The target was the TATA-box-binding protein of Meloidogyne.

Target sequence: MNKPKIQNVVSTVTLLQEDNSCLDLDFISKQLENAKYDPKKFSALIIRNFEPIRSTALLFSNGRLVCVGTKSSAQALEAVKNFTKQIARVRPTTIKEGTFKIQNIVSSFRFPKALNLPALYDTLRIVPYEWFSPYISFNQEIFPGMCLRIKNSTIVVLLFTTGKCIITGAKKEEDVYNIHNNIYETIAIFMKR

Starting minibinder: SDEEILKKFRKAFKMIKKTKDIEKKKDLLYALIYFFRKYANKSEKFKETYLEFHHELSKALDQ

Structure prediction before any mutation:
Amino acid sequence: MNKPKIQNVVSTVTLLQEDNSCLDLDFISKQLENAKYDPKKFSALIIRNFEPIRSTALLFSNGRLVCVGTKSSAQALEAVKNFTKQIARVRPTTIKEGTFKIQNIVSSFRFPKALNLPALYDTLRIVPYEWFSPYISFNQEIFPGMCLRIKNSTIVVLLFTTGKCIITGAKKEEDVYNIHNNIYETIAIFMKR
Amino acid sequence: SDEEILKKFRKAFKMIKKTKDIEKKKDLLYALIYFFRKYANKSEKFKETYLEFHHELSKALDQ
Repeated sequence: MNKPKIQNVVSTVTLLQEDNSCLDLDFISKQLENAKYDPKKFSALIIRNFEPIRSTALLFSNGRLVCVGTKSSAQALEAVKNFTKQIARVRPTTIKEGTFKIQNIVSSFRFPKALNLPALYDTLRIVPYEWFSPYISFNQEIFPGMCLRIKNSTIVVLLFTTGKCIITGAKKEEDVYNIHNNIYETIAIFMKR
Repeated sequence: SDEEILKKFRKAFKMIKKTKDIEKKKDLLYALIYFFRKYANKSEKFKETYLEFHHELSKALDQ
């Protein structure tokens, strides 16, 4: 079984200054060697770290920090703490209690062969799949794959003719593995010879 | 308005597609997808745009 690989975890926190004022992103960017801030292009200060965890932070003036590029929930927490310490050395800030959140987990897996998506689509529309009860989109002129929107969930599964698959919208790593386990054998039936 | 929202995100997407550094491009796509998610089911045009972002991400993941 080809287990899914976590490609990215998006996480967020809110940073506070003691006086509740907005962060001076221009000042902060000038104090950090690994930061870029061009408000004409993008409203966030972009900070890139390569050690110990390769990750990117987008810091907004209201104190919101978005962290991307991490490969696990544990790495996401560590990366956010590292960015927070880095910023705090330049401008005293603290993490607002209870604001760390895993926002999105993107993962991928691959079938060993190409998929017959037209046949899968026709079957999924007819056979009741109580497990994931997907809302299905399939229009190869717009998107060269099939989209399974999992009912009562933030999770979307994207299937490509090549056999490549993306699971996106998960907020827990467990849900990635559970979705994969629930759908793999059903979709595998539609591998091309 | 819906058109203004789509125009803003599509402009960002166009700039991200031009990014040469593949690791930076992937990070920006992850951020773009995150910010767009709350609109992703708003209409068929939004759903299509969301899928387009993931298609670009899929291509970037192969590099």

All structures and outcomes described here were predicted by computer, and none was measured in an experiment.

The first step combined K24W, D27K and S58L. In the binder's second helix, K24 lay against target R48 and near target K36, while D27 hydrogen-bonded to target T56 and touched V68. In the third helix, S58 met target F160 and hydrogen-bonded to K164. Together, the mutations decreased the predicted affinity, so the starting design remained the baseline. The variant could not be placed reliably on the target. Losing the hydrogen-bonding side chains may have hurt, but no single mutation could be blamed.

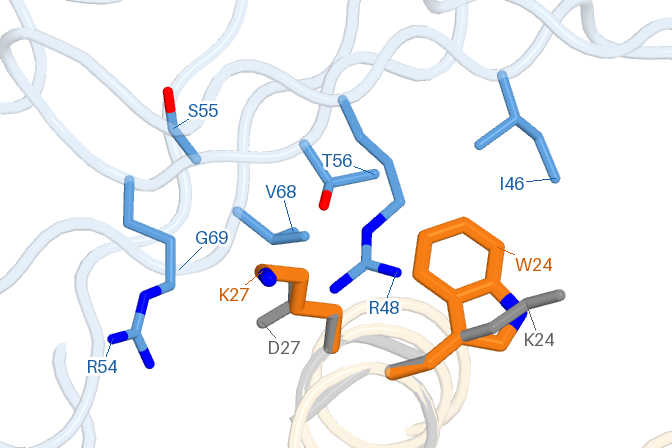
D27K and K24W overlaid on the earlier pose near target R48, R54 and T56, with old side chains in gray, new ones in orange and target residues in blue. These views use one predicted model apiece and draw its polar contacts as dashes; a bond that most other predictions lack is treated as absent in the text.

Next came R37Q, at a second-helix arginine that sat close to another positive charge, target K171. The modelled interaction benefited, and R37Q entered the baseline. The glutamine only grazed target Q103 and N104, so the gain probably came from relieving charge repulsion.

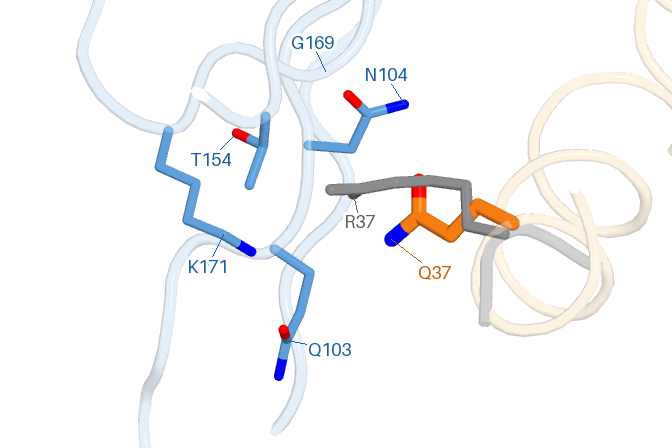
R37Q beside target Q103, N104 and K171.

The third step brought M15R, E23R and Y34K. M15, in the first helix, brushed target K41. In the second helix, E23 formed a salt bridge with target R54, while Y34 covered target V10, T12, V66 and Q103 and hydrogen-bonded to R64. With all three applied, binding was expected to weaken sharply, and they were discarded. No dependable binding mode emerged. Adding positive charges beside basic target residues was a plausible cause, as was removing the tyrosine ring.

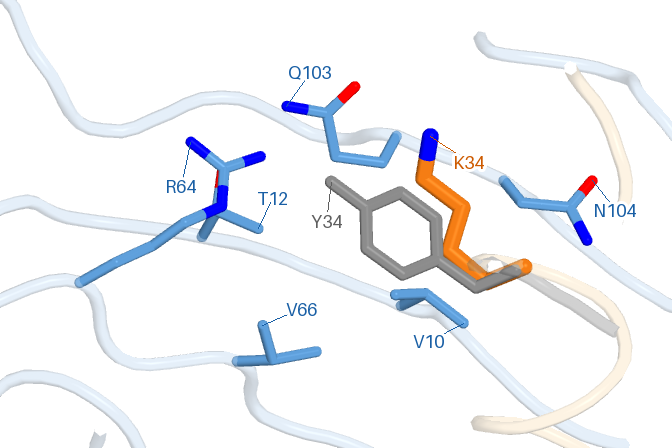
Y34K superimposed on the earlier pose, among target V10, T12, R64 and V66.

F35Y added a hydroxyl to a second-helix ring that rested on target F60 and V66. The change lowered the computed affinity, so F35 stayed. Tyrosine reached the same two residues, leaving no explanation in the contacts, though a polar hydroxyl may have been costly beside such a greasy patch.

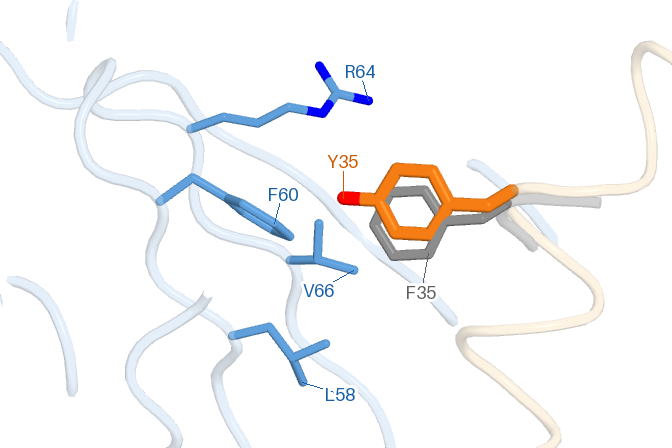
F35Y with target L58, F60 and V66.

Y34S put a small polar residue in place of the binder tyrosine that spanned target V10, T12, V66 and Q103 and bonded to R64. The predicted interaction suffered, and the baseline kept its tyrosine. The variant's position on the target was uncertain. Serine retained a hydroxyl but was presumably too short to cover the strands as the ring had.

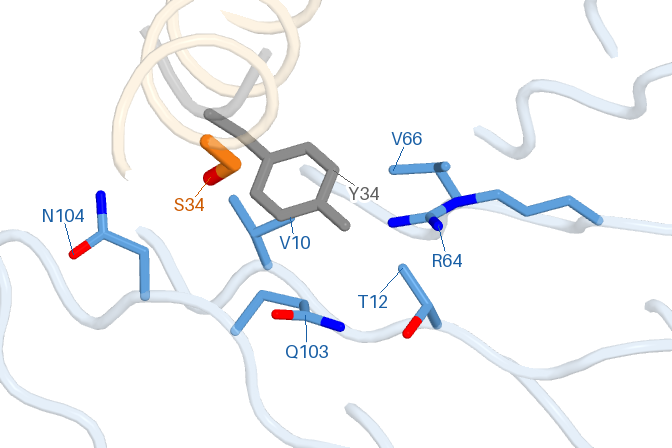
Y34S facing target V10, T12, R64, V66 and Q103.

In the third helix, H55R replaced a histidine that leaned on target loop residues F143 and P144. Binding was expected to persist more or less unchanged, and the mutation was not carried forward. Arginine kept both contacts and also reached target F160. The position apparently had room for either side chain, but the added contact brought no clear reward.

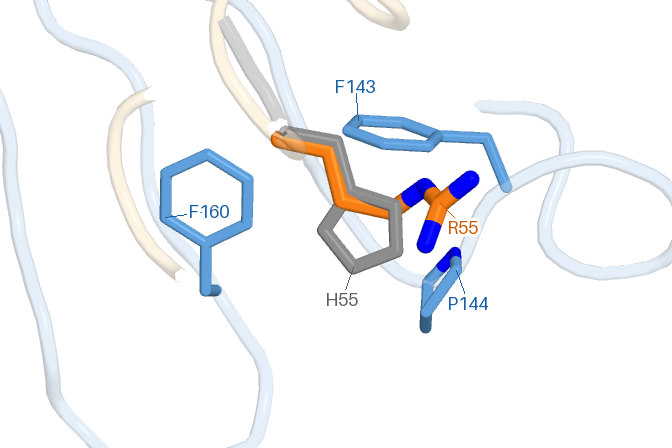
H55R alongside target F143, P144 and F160.

L28Q altered a second-helix leucine that had no consistent contact with the target. The mutation reduced the predicted affinity and was dropped. No trustworthy arrangement of the complex was found, and direct contacts did not account for the loss. One possibility was that leucine helped hold the binder's own helices in shape.

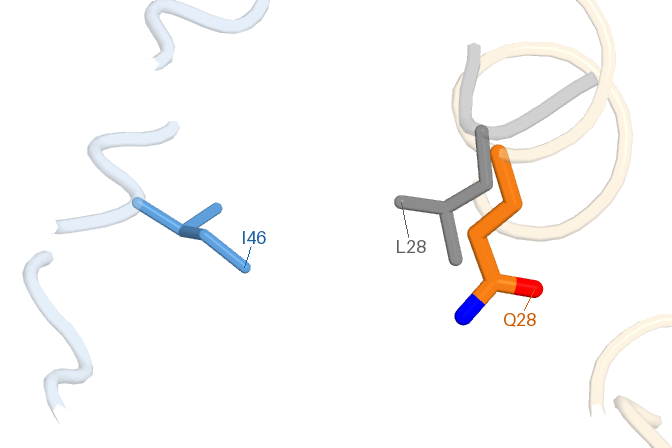
L28Q shown with target I46.

Y34A returned to the binder tyrosine lying across target V10, T12, V66 and Q103, trimming it to a methyl group. The modelled interaction suffered badly, and Y34 again stayed. As with serine, the binder had no well-defined placement. Both results suggested that this part of the target's sheet needed a large side chain to cover it.

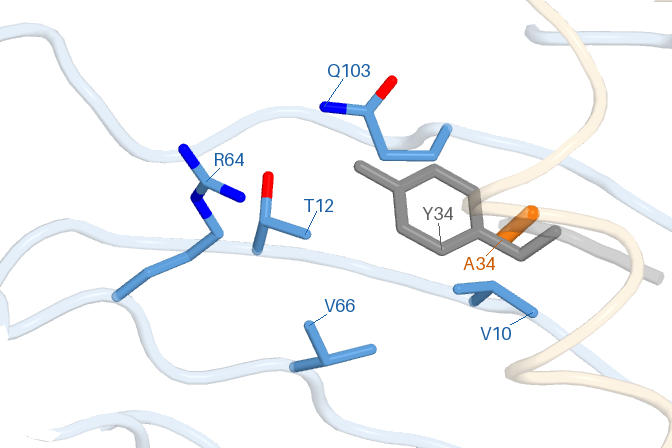
Y34A opposite target V10, T12, V66 and Q103.

D27M changed the second-helix aspartate that hydrogen-bonded to target T56 and pressed against both T56 and V68. With methionine there, the hold on the target was predicted to weaken greatly, so the baseline stood. The new contacts could not be established. Methionine could offer hydrophobic packing, which suggested that what mattered was aspartate's hydrogen bond, negative charge or compact size.

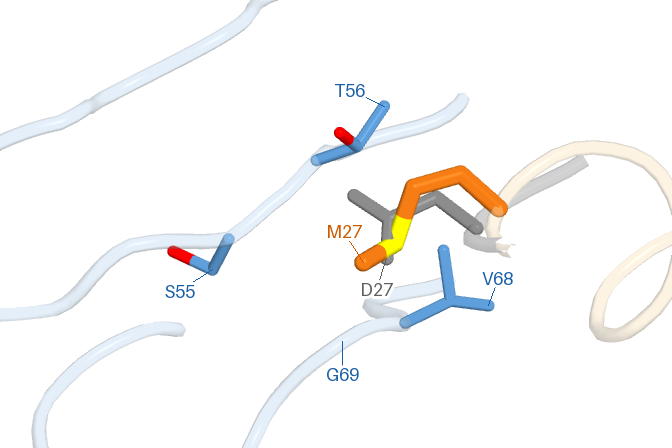
D27M near target S55, T56 and V68.

The following step joined Y30F, F35L and L57I. In the second helix, Y30 touched target Q7, N8, V68 and V106 and hydrogen-bonded to the Q7 backbone, while F35 sat on target F60 and V66. L57, in the third helix, skimmed target V106. The trio increased the computed affinity by a large margin and joined R37Q in the baseline.

F30 now lay against target N8 and V106, L35 met target F60, and I57 just reached target I166. The contacts did not explain the gain, since some were lost, including the hydrogen bond. Shedding a partly buried hydroxyl or some bulk may have let the helices settle better, but the credit could not be assigned to any one mutation.

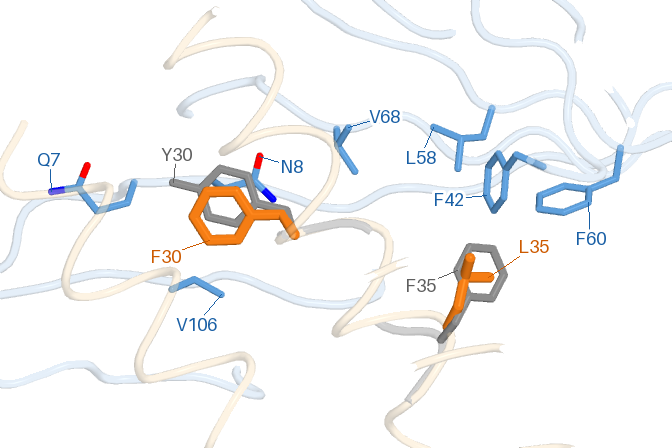
Y30F and F35L amid target Q7, N8, F60 and V106.

L51W enlarged a third-helix leucine that nestled against target F143 and C147. The predicted interaction suffered heavily, and leucine was retained. Tryptophan kept both partners and added target L158, while binder L61 picked up target I166. However, binder H54 lost its hydrogen bond and packing with target T168. The bulky ring probably nudged the helix, trading a well-placed polar contact for less useful packing.

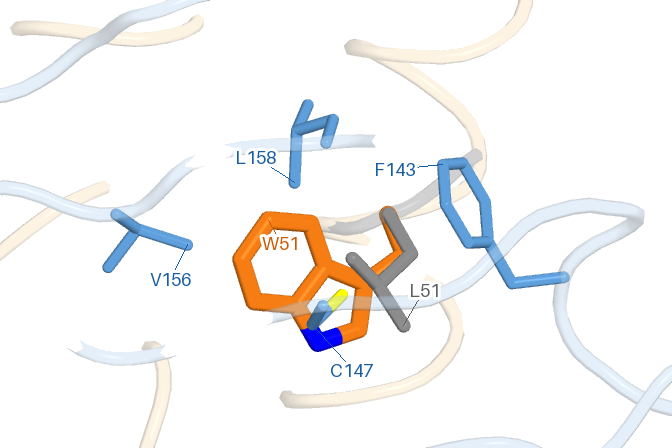
L51W against target F143, C147 and L158.

Near the end of the same helix, D62H replaced an aspartate that formed salt bridges with target R110 and K164. Binding was expected to become much weaker, and the mutation was set aside. Histidine touched target K164 and made a backbone hydrogen bond with it, but the salt bridges vanished, and binder H54 again parted from target T168. A mostly neutral ring seemed a poor substitute for a negative charge beside two basic residues.

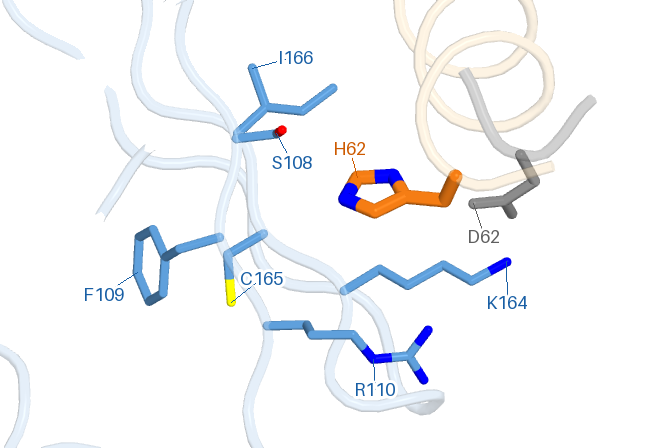
D62H next to target R110, K164 and I166.

Another step grouped D21E, D27Y and F30L. The binder's loop residue D21 formed a salt bridge with target R48. D27 by now paired with target R54 as well as contacting T56 and V68, and binder F30 rested on target N8 and V106. These changes steeply decreased the predicted affinity, and none was kept. The variant had no convincing docked position. Losing D27 was a reasonable suspect given D27M, although the other two mutations may have contributed.

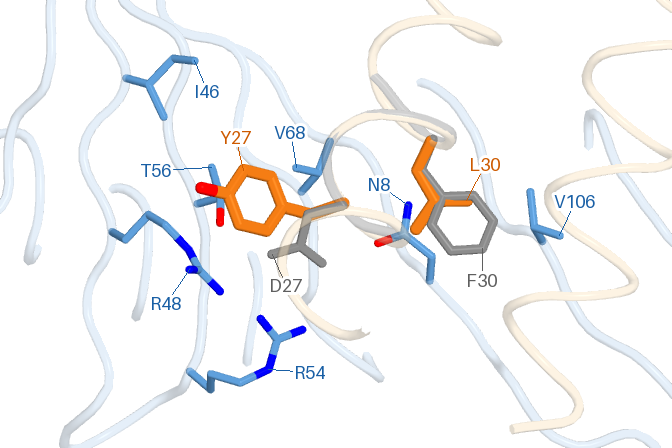
D27Y and F30L mapped onto the earlier pose, with target N8, R54, T56 and V106.

K24L swapped out the second-helix lysine that lay along target R48. The computed interaction benefited, and K24L became part of the baseline. Leucine kept the R48 contact, and binder F30 gained one with target Q7. Leucine likely preserved the packing while removing a positive charge from beside the arginine. Tryptophan had also removed that charge in the first step, but its own effect could not be separated from those of its two companions.

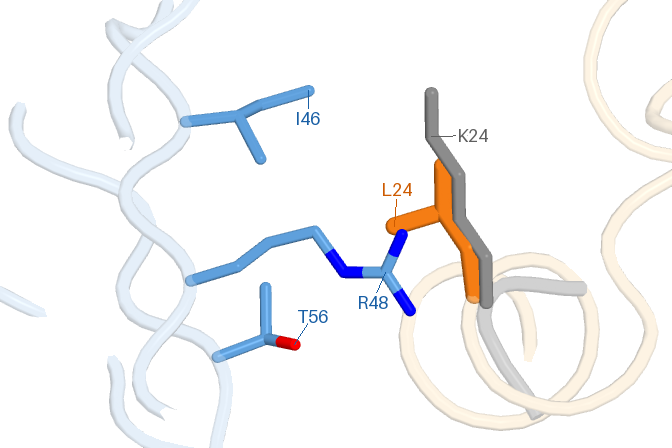
K24L by target I46, R48 and T56.

F30E put an acid in place of the second-helix ring that touched target Q7, N8 and V106. With this mutation, binding was predicted to weaken severely, so F30 remained. Glutamate still met target N8 and V106 but no longer Q7, and binder H54 lost its hydrogen bond to target T168. Burying a charge against valine was probably costly, even on a target with so many basic residues.

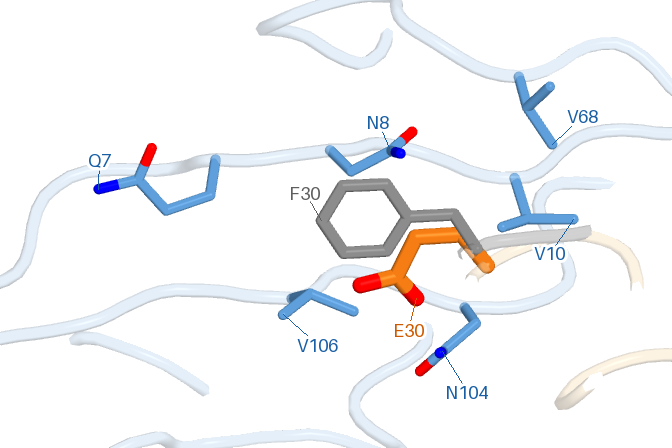
F30E surrounded by target Q7, N8 and V106.

The best design overall carried K24L, Y30F, F35L, R37Q and L57I. It had a confidently modelled interface and was predicted to bind far better than the starting design.

Final sequence: SDEEILKKFRKAFKMIKKTKDIELKKDLLFALIYLFQKYANKSEKFKETYLEFHHEISKALDQ

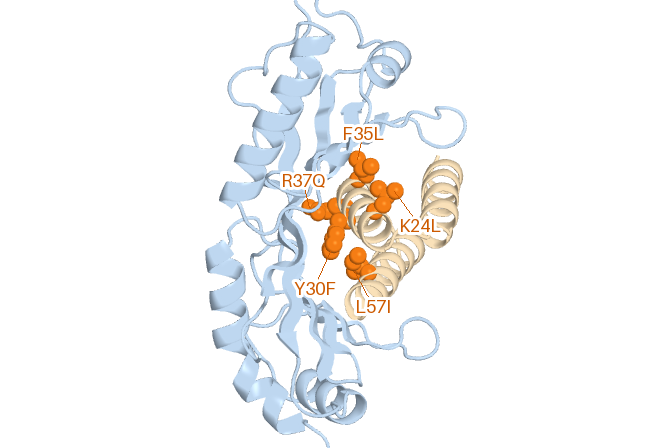
The whole final complex, with the target in pale blue, the binder in pale orange and the side chains that differ from the start as orange spheres.

For this target, the predictions favored a binder that laid hydrophobic side chains across the strands and offered acids to the surrounding basic residues. In the second helix, that meant a large ring at Y34 over target V10, T12, V66 and Q103, and a compact acid at D27 beside target R54 and T56. Phenylalanine at binder position 30 and leucine at 35 did well in combination with isoleucine at 57. In the third helix, the favored arrangement had a medium-sized hydrophobic residue at L51, H54 within bonding reach of target T168, and an acid at D62 for target R110 and K164. Binder D21 and E23 supplied further salt bridges to target R48 and R54, though neither was changed alone.

The predictions also favored uncharged residues at binder positions 24 and 37, where positive charges had faced positive target residues. They argued against shrinking Y34, replacing the acids at 27 and 62, crowding position 51, or adding polarity at 30 and 35. The same caution about polarity applied to L28, even though it had no steady partner on the target.